# Designing a minibinder against a Bacillales nucleotidyltransferase domain-containing protein

The target is a nucleotidyltransferase domain-containing protein from Bacillales.

Target sequence: MTAIKSSQLDFVVNVMKDFKYPWLFAGGWSIDLGIGKVTRDHEDVDICIFREHALEVLLYFSEWTIYVAIPGEGRLELCQTLKDLDPPRYGLHLHRDHDFIEILLTDRSEDNILFRKNHHISMNYKQFVQEDSLNRKYVAPEW

Starting binder sequence: MSEEVRERIREVIREIIRILEEGKTKEEALKLAEKFLEKYNEERKEYFKEFIEAYEKGNKVAAFVFVKKFLESKFGDAVTYDTLKEVAEYILKQ

Here is the predicted structure of the unmutated complex.
Amino acid sequence: MTAIKSSQLDFVVNVMKDFKYPWLFAGGWSIDLGIGKVTRDHEDVDICIFREHALEVLLYFSEWTIYVAIPGEGRLELCQTLKDLDPPRYGLHLHRDHDFIEILLTDRSEDNILFRKNHHISMNYKQFVQEDSLNRKYVAPEW
Amino acid sequence: MSEEVRERIREVIREIIRILEEGKTKEEALKLAEKFLEKYNEERKEYFKEFIEAYEKGNKVAAFVFVKKFLESKFGDAVTYDTLKEVAEYILKQ
Repeated sequence: MTAIKSSQLDFVVNVMKDFKYPWLFAGGWSIDLGIGKVTRDHEDVDICIFREHALEVLLYFSEWTIYVAIPGEGRLELCQTLKDLDPPRYGLHLHRDHDFIEILLTDRSEDNILFRKNHHISMNYKQFVQEDSLNRKYVAPEW
Repeated sequence: MSEEVRERIREVIREIIRILEEGKTKEEALKLAEKFLEKYNEERKEYFKEFIEAYEKGNKVAAFVFVKKFLESKFGDAVTYDTLKEVAEYILKQ
């Protein structure tokens, strides 16, 4: 099985190398990692971090400019406090110079990952977290 | 990093938190900080002033960046993730 090679993925692995909590590739890249091949052009890299670690995100990315996406309004606000990241907000846009990463805050209760739009839908942590042959973790593509 | 240096950083952080707790406005906080700041050079005093201004305006992320710069300017690489966590929690959860 051939591992996907991408400078976008390598960049994010390097940025996240000292982050001490679970993080996973998400969005379009999680699909391609699950398939084992690149199926389209990707503009951006999405990663998943659990919401209970939102403070650690702000600490880790303190030198980046962080915006939070406002659900249903098609706009961004500058993140000024941890409370700005409370639900229903979940999407962070992180900028430093010309670099960009998107973080999707994901809710969980113990080992059950909760679907954002309906917390009655859940997936077990072991099923949710997938790993490729280069030990890159990604969100299960069926999520 | 020596435990003595780590404890010195914690002492500075406790004083910073005390200034924020007791100073309800920018002016009150800066007045409370006058004696604390006497031993710091102008660059560090400016970081601290910017920290207080951002904090009182409600931009807690910016306030955290400036207090981090204040601490790093004094203690360098001894300022670590673990030493910053308490002040980060205090500032960012406001």

All structures here are predicted, and every outcome is computed from their interfaces rather than measured.

## G58→L + L92→T + K93→D

Problem: How does the starting binder respond to G58→L in a loop, with L92→T + K93→D in helix 5?

Solution: The mutant ranks far lower, so the start remains the incumbent, the best design so far. Originally, binder G58 grazes target Q80, binder L92 touches target L55 and shares a backbone hydrogen bond with target L82, and binder K93 rests against that same L82. The mutant cannot be placed reliably. Shorter, polar side chains may cover these leucines poorly, but no substitution is isolated.

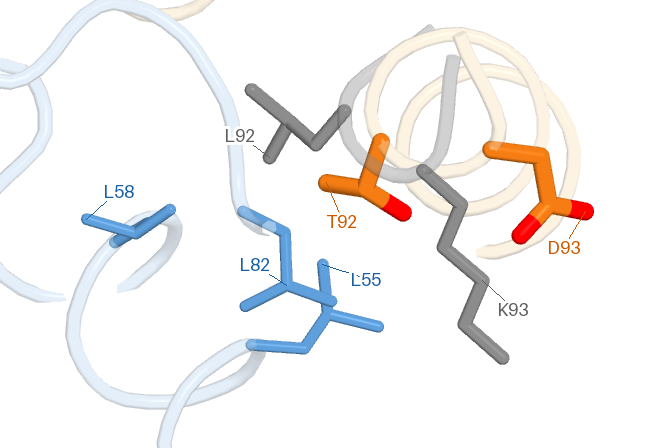
L92→T + K93→D overlaid on the starting pose near target L55, L58 and L82, with old side chains gray, new ones orange and target residues blue. Each close-up shows one of several predicted models, with close polar atoms joined by dashes; the text follows the consensus of the predictions, so the two can differ.

## N59→L + F64→Y + A88→N

Problem: What happens when the binder takes N59→L in the loop, F64→Y in helix 4 and A88→N in helix 5?

Solution: It ranks far lower and is discarded. In the incumbent, binder N59 meets target Q80, binder F64 lies against target L59 and S62, and binder A88 skims target L55 and L59. No dependable complex emerges for the mutant. Adding a hydroxyl and an amide beside leucines could be costly, as could losing the loop's asparagine.

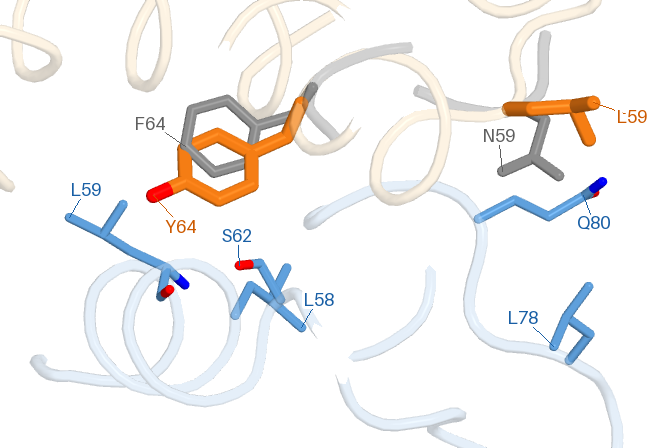
N59→L + F64→Y overlaid on the incumbent's pose near target L59, S62 and Q80.

## Y55→F + V65→K + F70→M

Problem: Where does a binder with Y55→F in helix 3 and V65→K + F70→M in helix 4 rank?

Solution: It ranks higher and becomes the incumbent. Binder positions 55 and 70 make no lasting target contact before or after. Binder K65 touches target S62 as the valine did, while binder K69 gains a salt bridge to target E63. Extra positive charge near that glutamate plausibly helps, although the other substitutions may contribute through the fold.

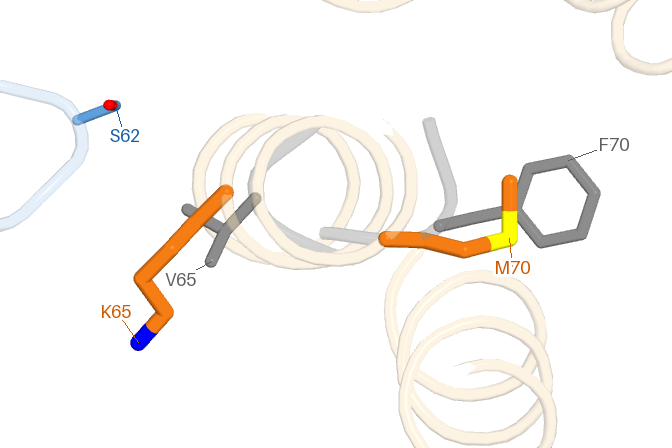
V65→K + F70→M, shown with target S62.

## K93→R

Problem: Does K93→R, near the end of binder helix 5, make a difference?

Solution: The rank is about the same, and lysine stays. Both side chains lie against target L55 and L82. Each carries its charge on a long hydrocarbon stem, which is probably the part these leucines use.

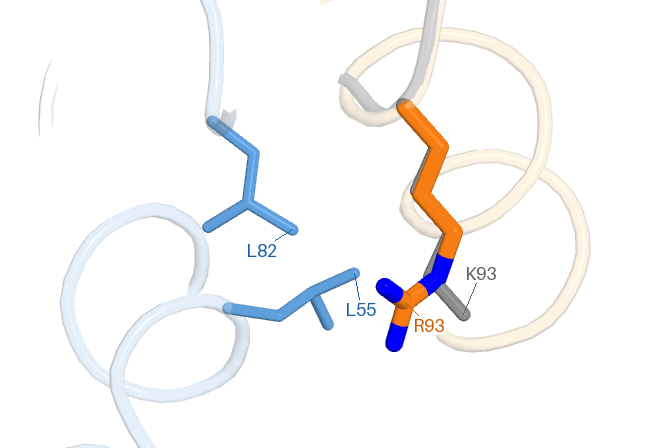
K93→R beside target L55 and L82.

## F64→T

Problem: What does F64→T do in binder helix 4?

Solution: This mutant ranks far lower, so F64 is kept. The phenyl ring covers target L59 and S62, whereas the threonine version has no trustworthy placement. A small polar side chain presumably cannot replace that broad nonpolar surface.

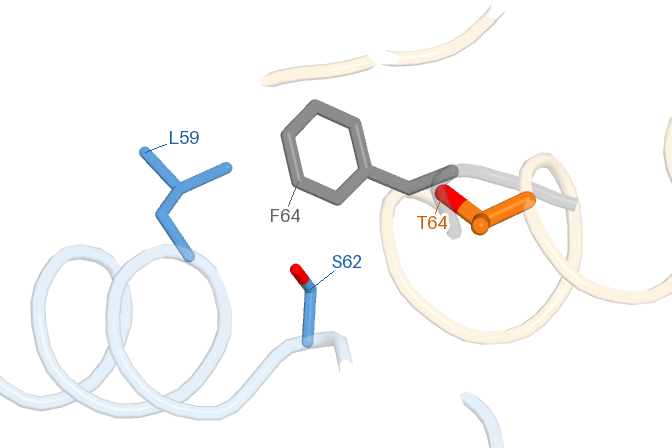
F64→T beside target L59 and S62.

## K65→N + Y81→L + E89→M

Problem: How does the binder fare with K65→N in helix 4 and Y81→L + E89→M in helix 5?

Solution: It ranks lower, and the incumbent stands. Binder Y81 touches target K20, E56 and L59 and hydrogen-bonds to target Y21; leucine reaches only target L59 and Y60. Contact thins between binder position 65 and target S62, and between binder position 89 and target L55. Binder K69 also loses its salt bridge to target E63. Any of these losses could matter.

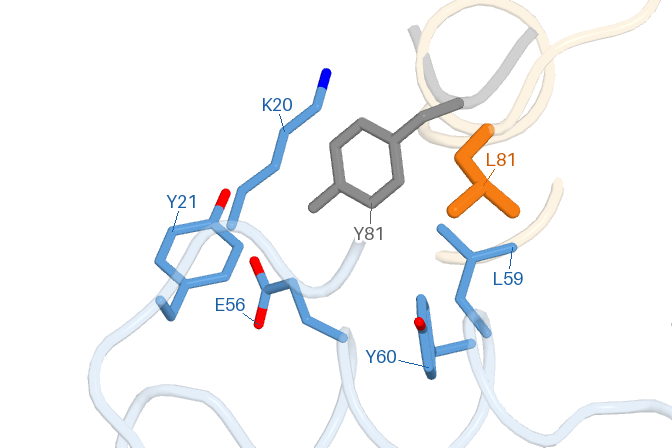
Y81→L among target K20, Y21, E56, L59 and Y60.

## L92→K

Problem: What follows from L92→K in binder helix 5?

Solution: The design ranks far lower, and leucine is retained. Binder L92 sits against target L58 and forms a backbone hydrogen bond with target L82. With lysine, the binder's position becomes uncertain, likely because a charge is hard to accommodate among these leucines.

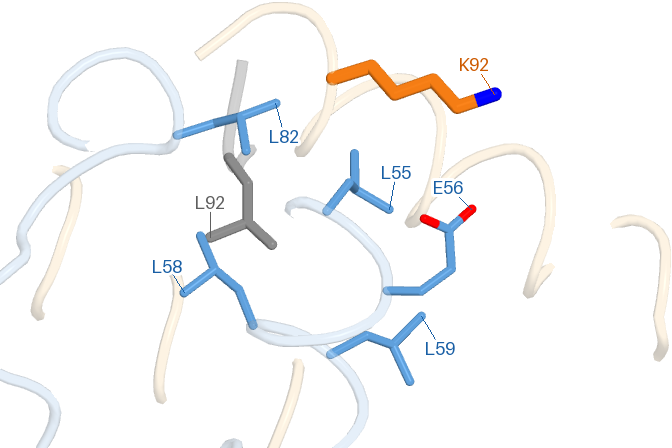
L92→K overlaid on the incumbent's pose near target L55, L58 and L82.

## K60→R + V61→A + K65→R

Problem: How does K60→R + V61→A + K65→R, all in binder helix 4, compare with the incumbent?

Solution: The mutant ranks lower and is dropped. Binder positions 60 and 61 keep their backbone hydrogen bonds to target Q80, and binder R60 still touches target T81. However, binder A61 no longer reaches target C79, and binder position 65 shifts from target S62 to E63. Elsewhere, binder Y81 leaves target K20 and binder L92 leaves target L58. The smaller alanine may loosen the fit, though the arginines could share the blame.

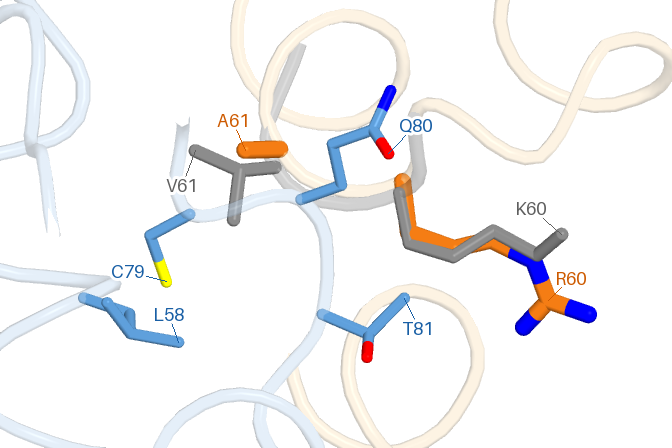
K60→R + V61→A with target L58, C79, Q80 and T81.

## Y81→H

Problem: What is the effect of Y81→H in binder helix 5?

Solution: The two designs rank about level, so tyrosine stays. Histidine gives up target K20 and Y21 but keeps touching target E56 and L59, adding a hydrogen bond to the glutamate. Binder K68 gains a hydrogen bond to target S62, while binder K93 loses target L82. The gains and losses appear to balance.

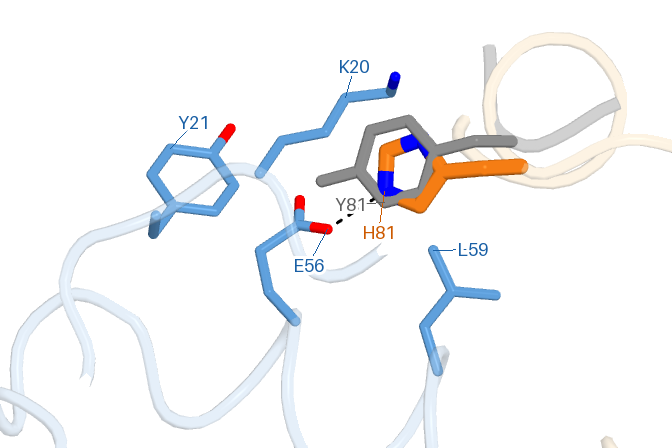
Y81→H among target K20, Y21, E56 and L59.

## V61→T + K68→S + K69→R

Problem: Where does V61→T + K68→S + K69→R in helix 4 leave the binder?

Solution: It ranks far lower, and nothing carries forward. In the incumbent, binder V61 nestles against target C79 and Q80, while binder K68 and K69 both form salt bridges to target E63. The mutant yields no reliable arrangement. Threonine puts a hydroxyl where valine has a methyl, and serine removes a charge; either might hurt, but the three substitutions are not separated here.

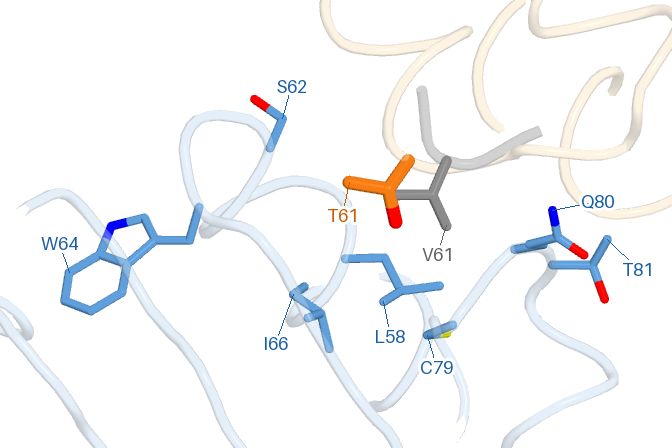
V61→T overlaid on the incumbent's pose near target L58, C79 and Q80.

## V61→I + K85→H + E89→D

Problem: How does the binder rank with V61→I in helix 4 and K85→H + E89→D in helix 5?

Solution: Its rank is essentially unchanged, and the incumbent holds. Binder I61 keeps valine's contacts and adds target L58. Binder H85 replaces a salt bridge to target E56 with a hydrogen bond, and binder D89 still meets target L55. Binder L92 gains a backbone hydrogen bond to target T81, but the links from binder K69 to target E63 and from binder Y81 to target Y21 disappear. Better packing may offset the lost polar contacts.

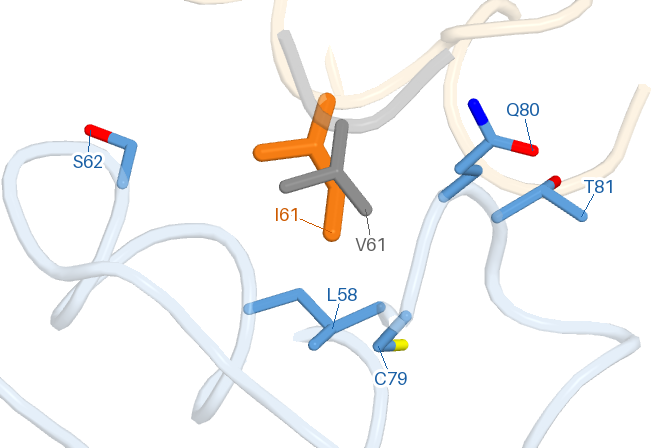
V61→I with target L58, C79 and Q80.

## K69→R

Problem: What does K69→R in binder helix 4 do on its own?

Solution: Arginine ranks higher, making this mutant the incumbent. The salt bridge to target E63 persists, and binder L92 gains a backbone hydrogen bond to target T81. Arginine's flat guanidinium group may pair with the carboxylate more favorably. This suggests that V61→T or K68→S drove the earlier fall of the mutant containing all three.

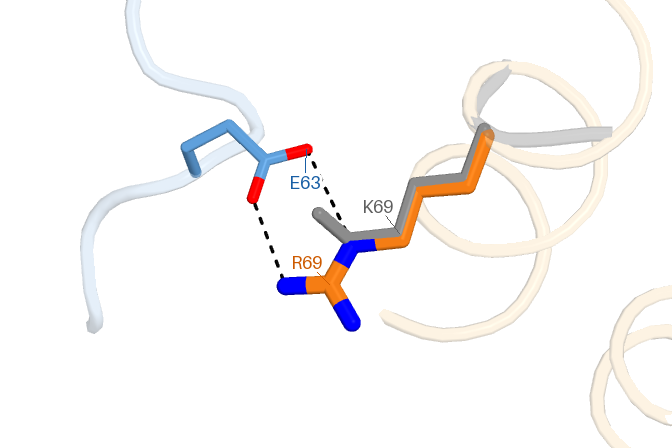
K69→R beside target E63.

## N59→H

Problem: How does N59→H in the binder's loop fare?

Solution: It ranks lower, so asparagine remains. Histidine hydrogen-bonds to target Q80, which asparagine simply rests against. Meanwhile, binder L92 loses its backbone hydrogen bond to target T81, and binder K93 loses target L55. The bulkier ring may gain its bond at the cost of unsettling the end of helix 5.

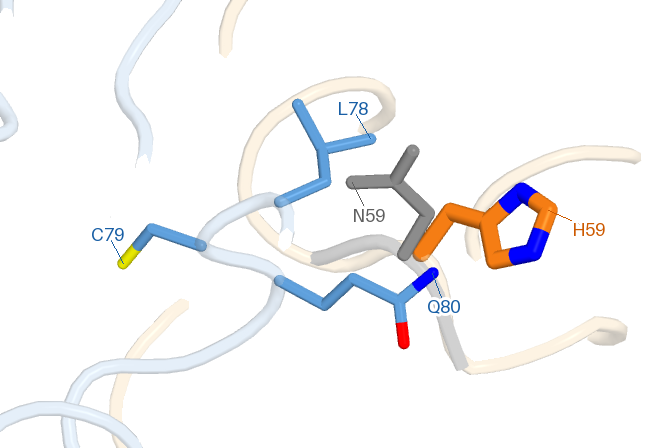
N59→H with target L78, C79 and Q80.

## F64→N + R69→N + D82→V

Problem: What comes of giving the binder F64→N + R69→N in helix 4 and D82→V in helix 5?

Solution: The combination ranks far lower and is set aside. It removes the ring that covers target L59 and S62, along with the charges that pair binder R69 with target E63 and binder D82 with target K20. Its placement is unresolved. Given the result for F64→T, losing the ring might be enough alone.

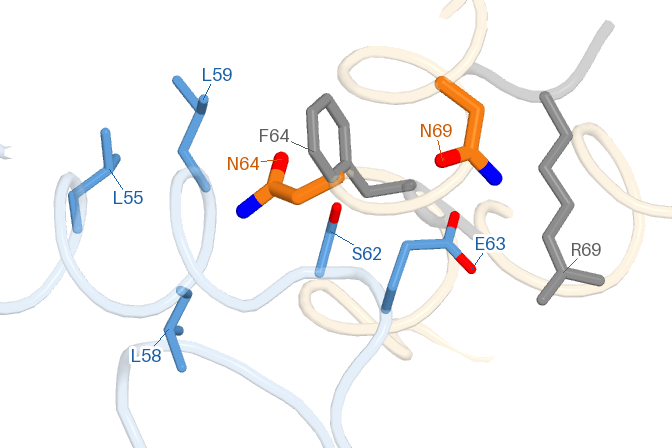
F64→N + R69→N overlaid on the incumbent's pose near target L59, S62 and E63.

## F64→P

Problem: How does the binder respond to F64→P in helix 4?

Solution: Proline ranks far lower, and phenylalanine stays. The ring that meets target L59 and S62 is gone, and no convincing complex is predicted. Proline can distort a helix, but threonine also fares badly here, so the missing ring is a likely part of the cause.

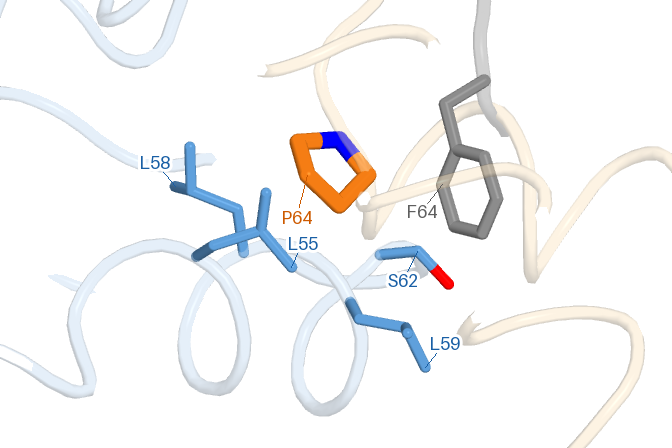
F64→P overlaid on the incumbent's pose near target L55, L58, L59 and S62.

## D82→E

Problem: Does D82→E in binder helix 5 change the ranking?

Solution: The result is roughly a tie, and aspartate is kept. Either acid forms a salt bridge to target K20, suggesting that the pairing tolerates extra length. Binder L92 loses its backbone hydrogen bond to target T81 and binder K93 loses target L55, at no evident cost. Those same losses therefore cannot fully explain the N59→H result.

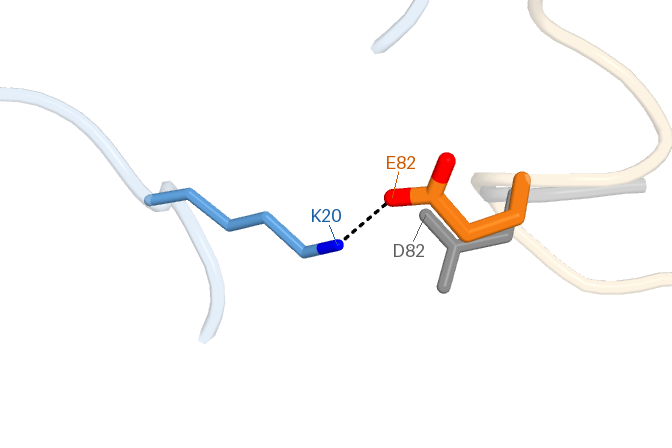
D82→E beside target K20.

## I13→V

Problem: What does I13→V do in binder helix 1?

Solution: The mutant ranks higher and takes over as incumbent. Neither side chain has a persistent contact with the target. Elsewhere, binder V61 now reaches target L58, while binder K68 loses its salt bridge to target E63 and binder L92 its backbone hydrogen bond to target T81. A subtle shift in the fold is possible, but the contacts do not clearly explain the gain.

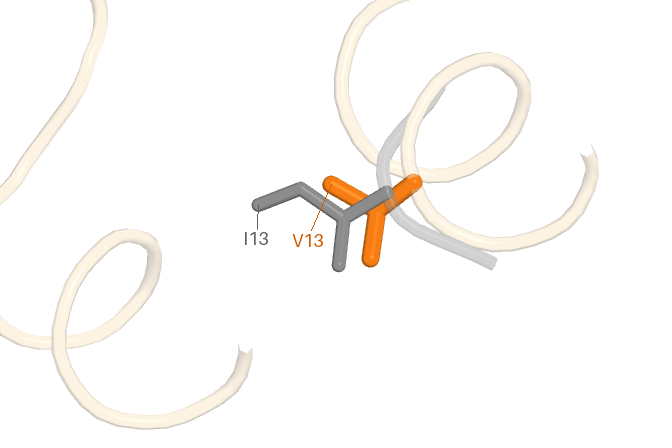
I13→V, with no target residue close enough to be drawn.

## N59→L + Y81→H + K93→L

Problem: Where does the binder rank with N59→L in the loop and Y81→H + K93→L in helix 5?

Solution: It ranks far lower, leaving the incumbent in place. Binder L59 still touches target Q80. Binder H81 keeps target L59 and trades target K20 for a hydrogen bond to target E56, while binder L93 keeps target L82 but loses target L55. Binder K68 regains its salt bridge to target E63, and binder V61 loses target L58. Since Y81→H alone is neutral in an earlier incumbent, suspicion falls on the new leucines, though these modest contact changes hardly explain so large a drop.

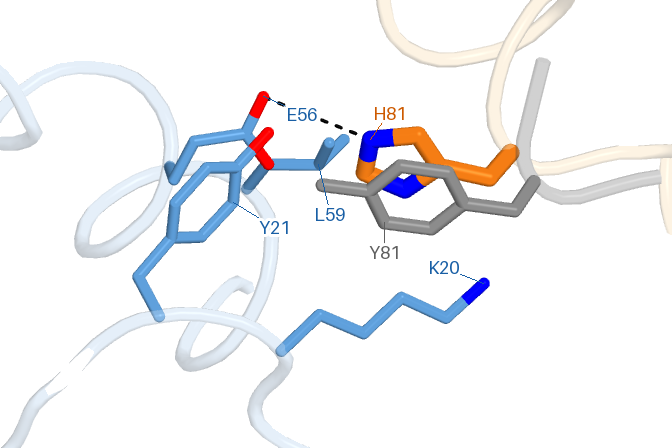
Y81→H with target K20, Y21, E56 and L59.

## I13→V + Y55→F + V65→K + K69→R + F70→M

The best design overall carries these five substitutions. It ranks far higher than the start, and its interface is predicted with confidence.

Final binder sequence: MSEEVRERIREVVREIIRILEEGKTKEEALKLAEKFLEKYNEERKEYFKEFIEAFEKGNKVAAFKFVKRMLESKFGDAVTYDTLKEVAEYILKQ

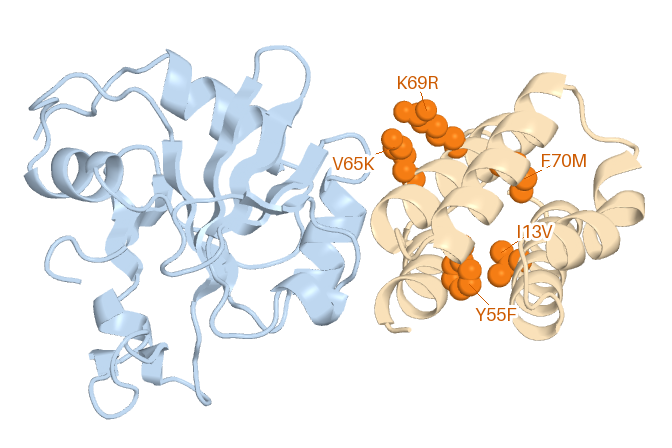
The whole final complex, with the target pale blue, the binder pale orange and side chains that differ from the start as orange spheres.

## What this target wants from a binder

The predictions favor nonpolar side chains on binder helices 4 and 5 facing the target's leucines: phenylalanine at 64 over target L59, and leucine at 92 and valine (or perhaps isoleucine) at 61 against target L58. The backbone of binder positions 60 and 61 hydrogen-bonds to target Q80, with asparagine preferred alongside at 59. Binder E89 touches target L55, and lysine or arginine at binder position 93 covers target L55 and L82.

Around this patch, the predictions favor complementary charges. Binder K65 and R69 face target E63, binder K85 pairs with target E56, and either acid at binder position 82 can pair with target K20. Binder position 81 accepts tyrosine or histidine.

For predicted binding, the clearest things to avoid are removing the binder's F64 ring, putting lysine in place of its L92 and replacing its N59. Small or polar residues at binder position 61 are also suspect, although they appear only in combined substitutions.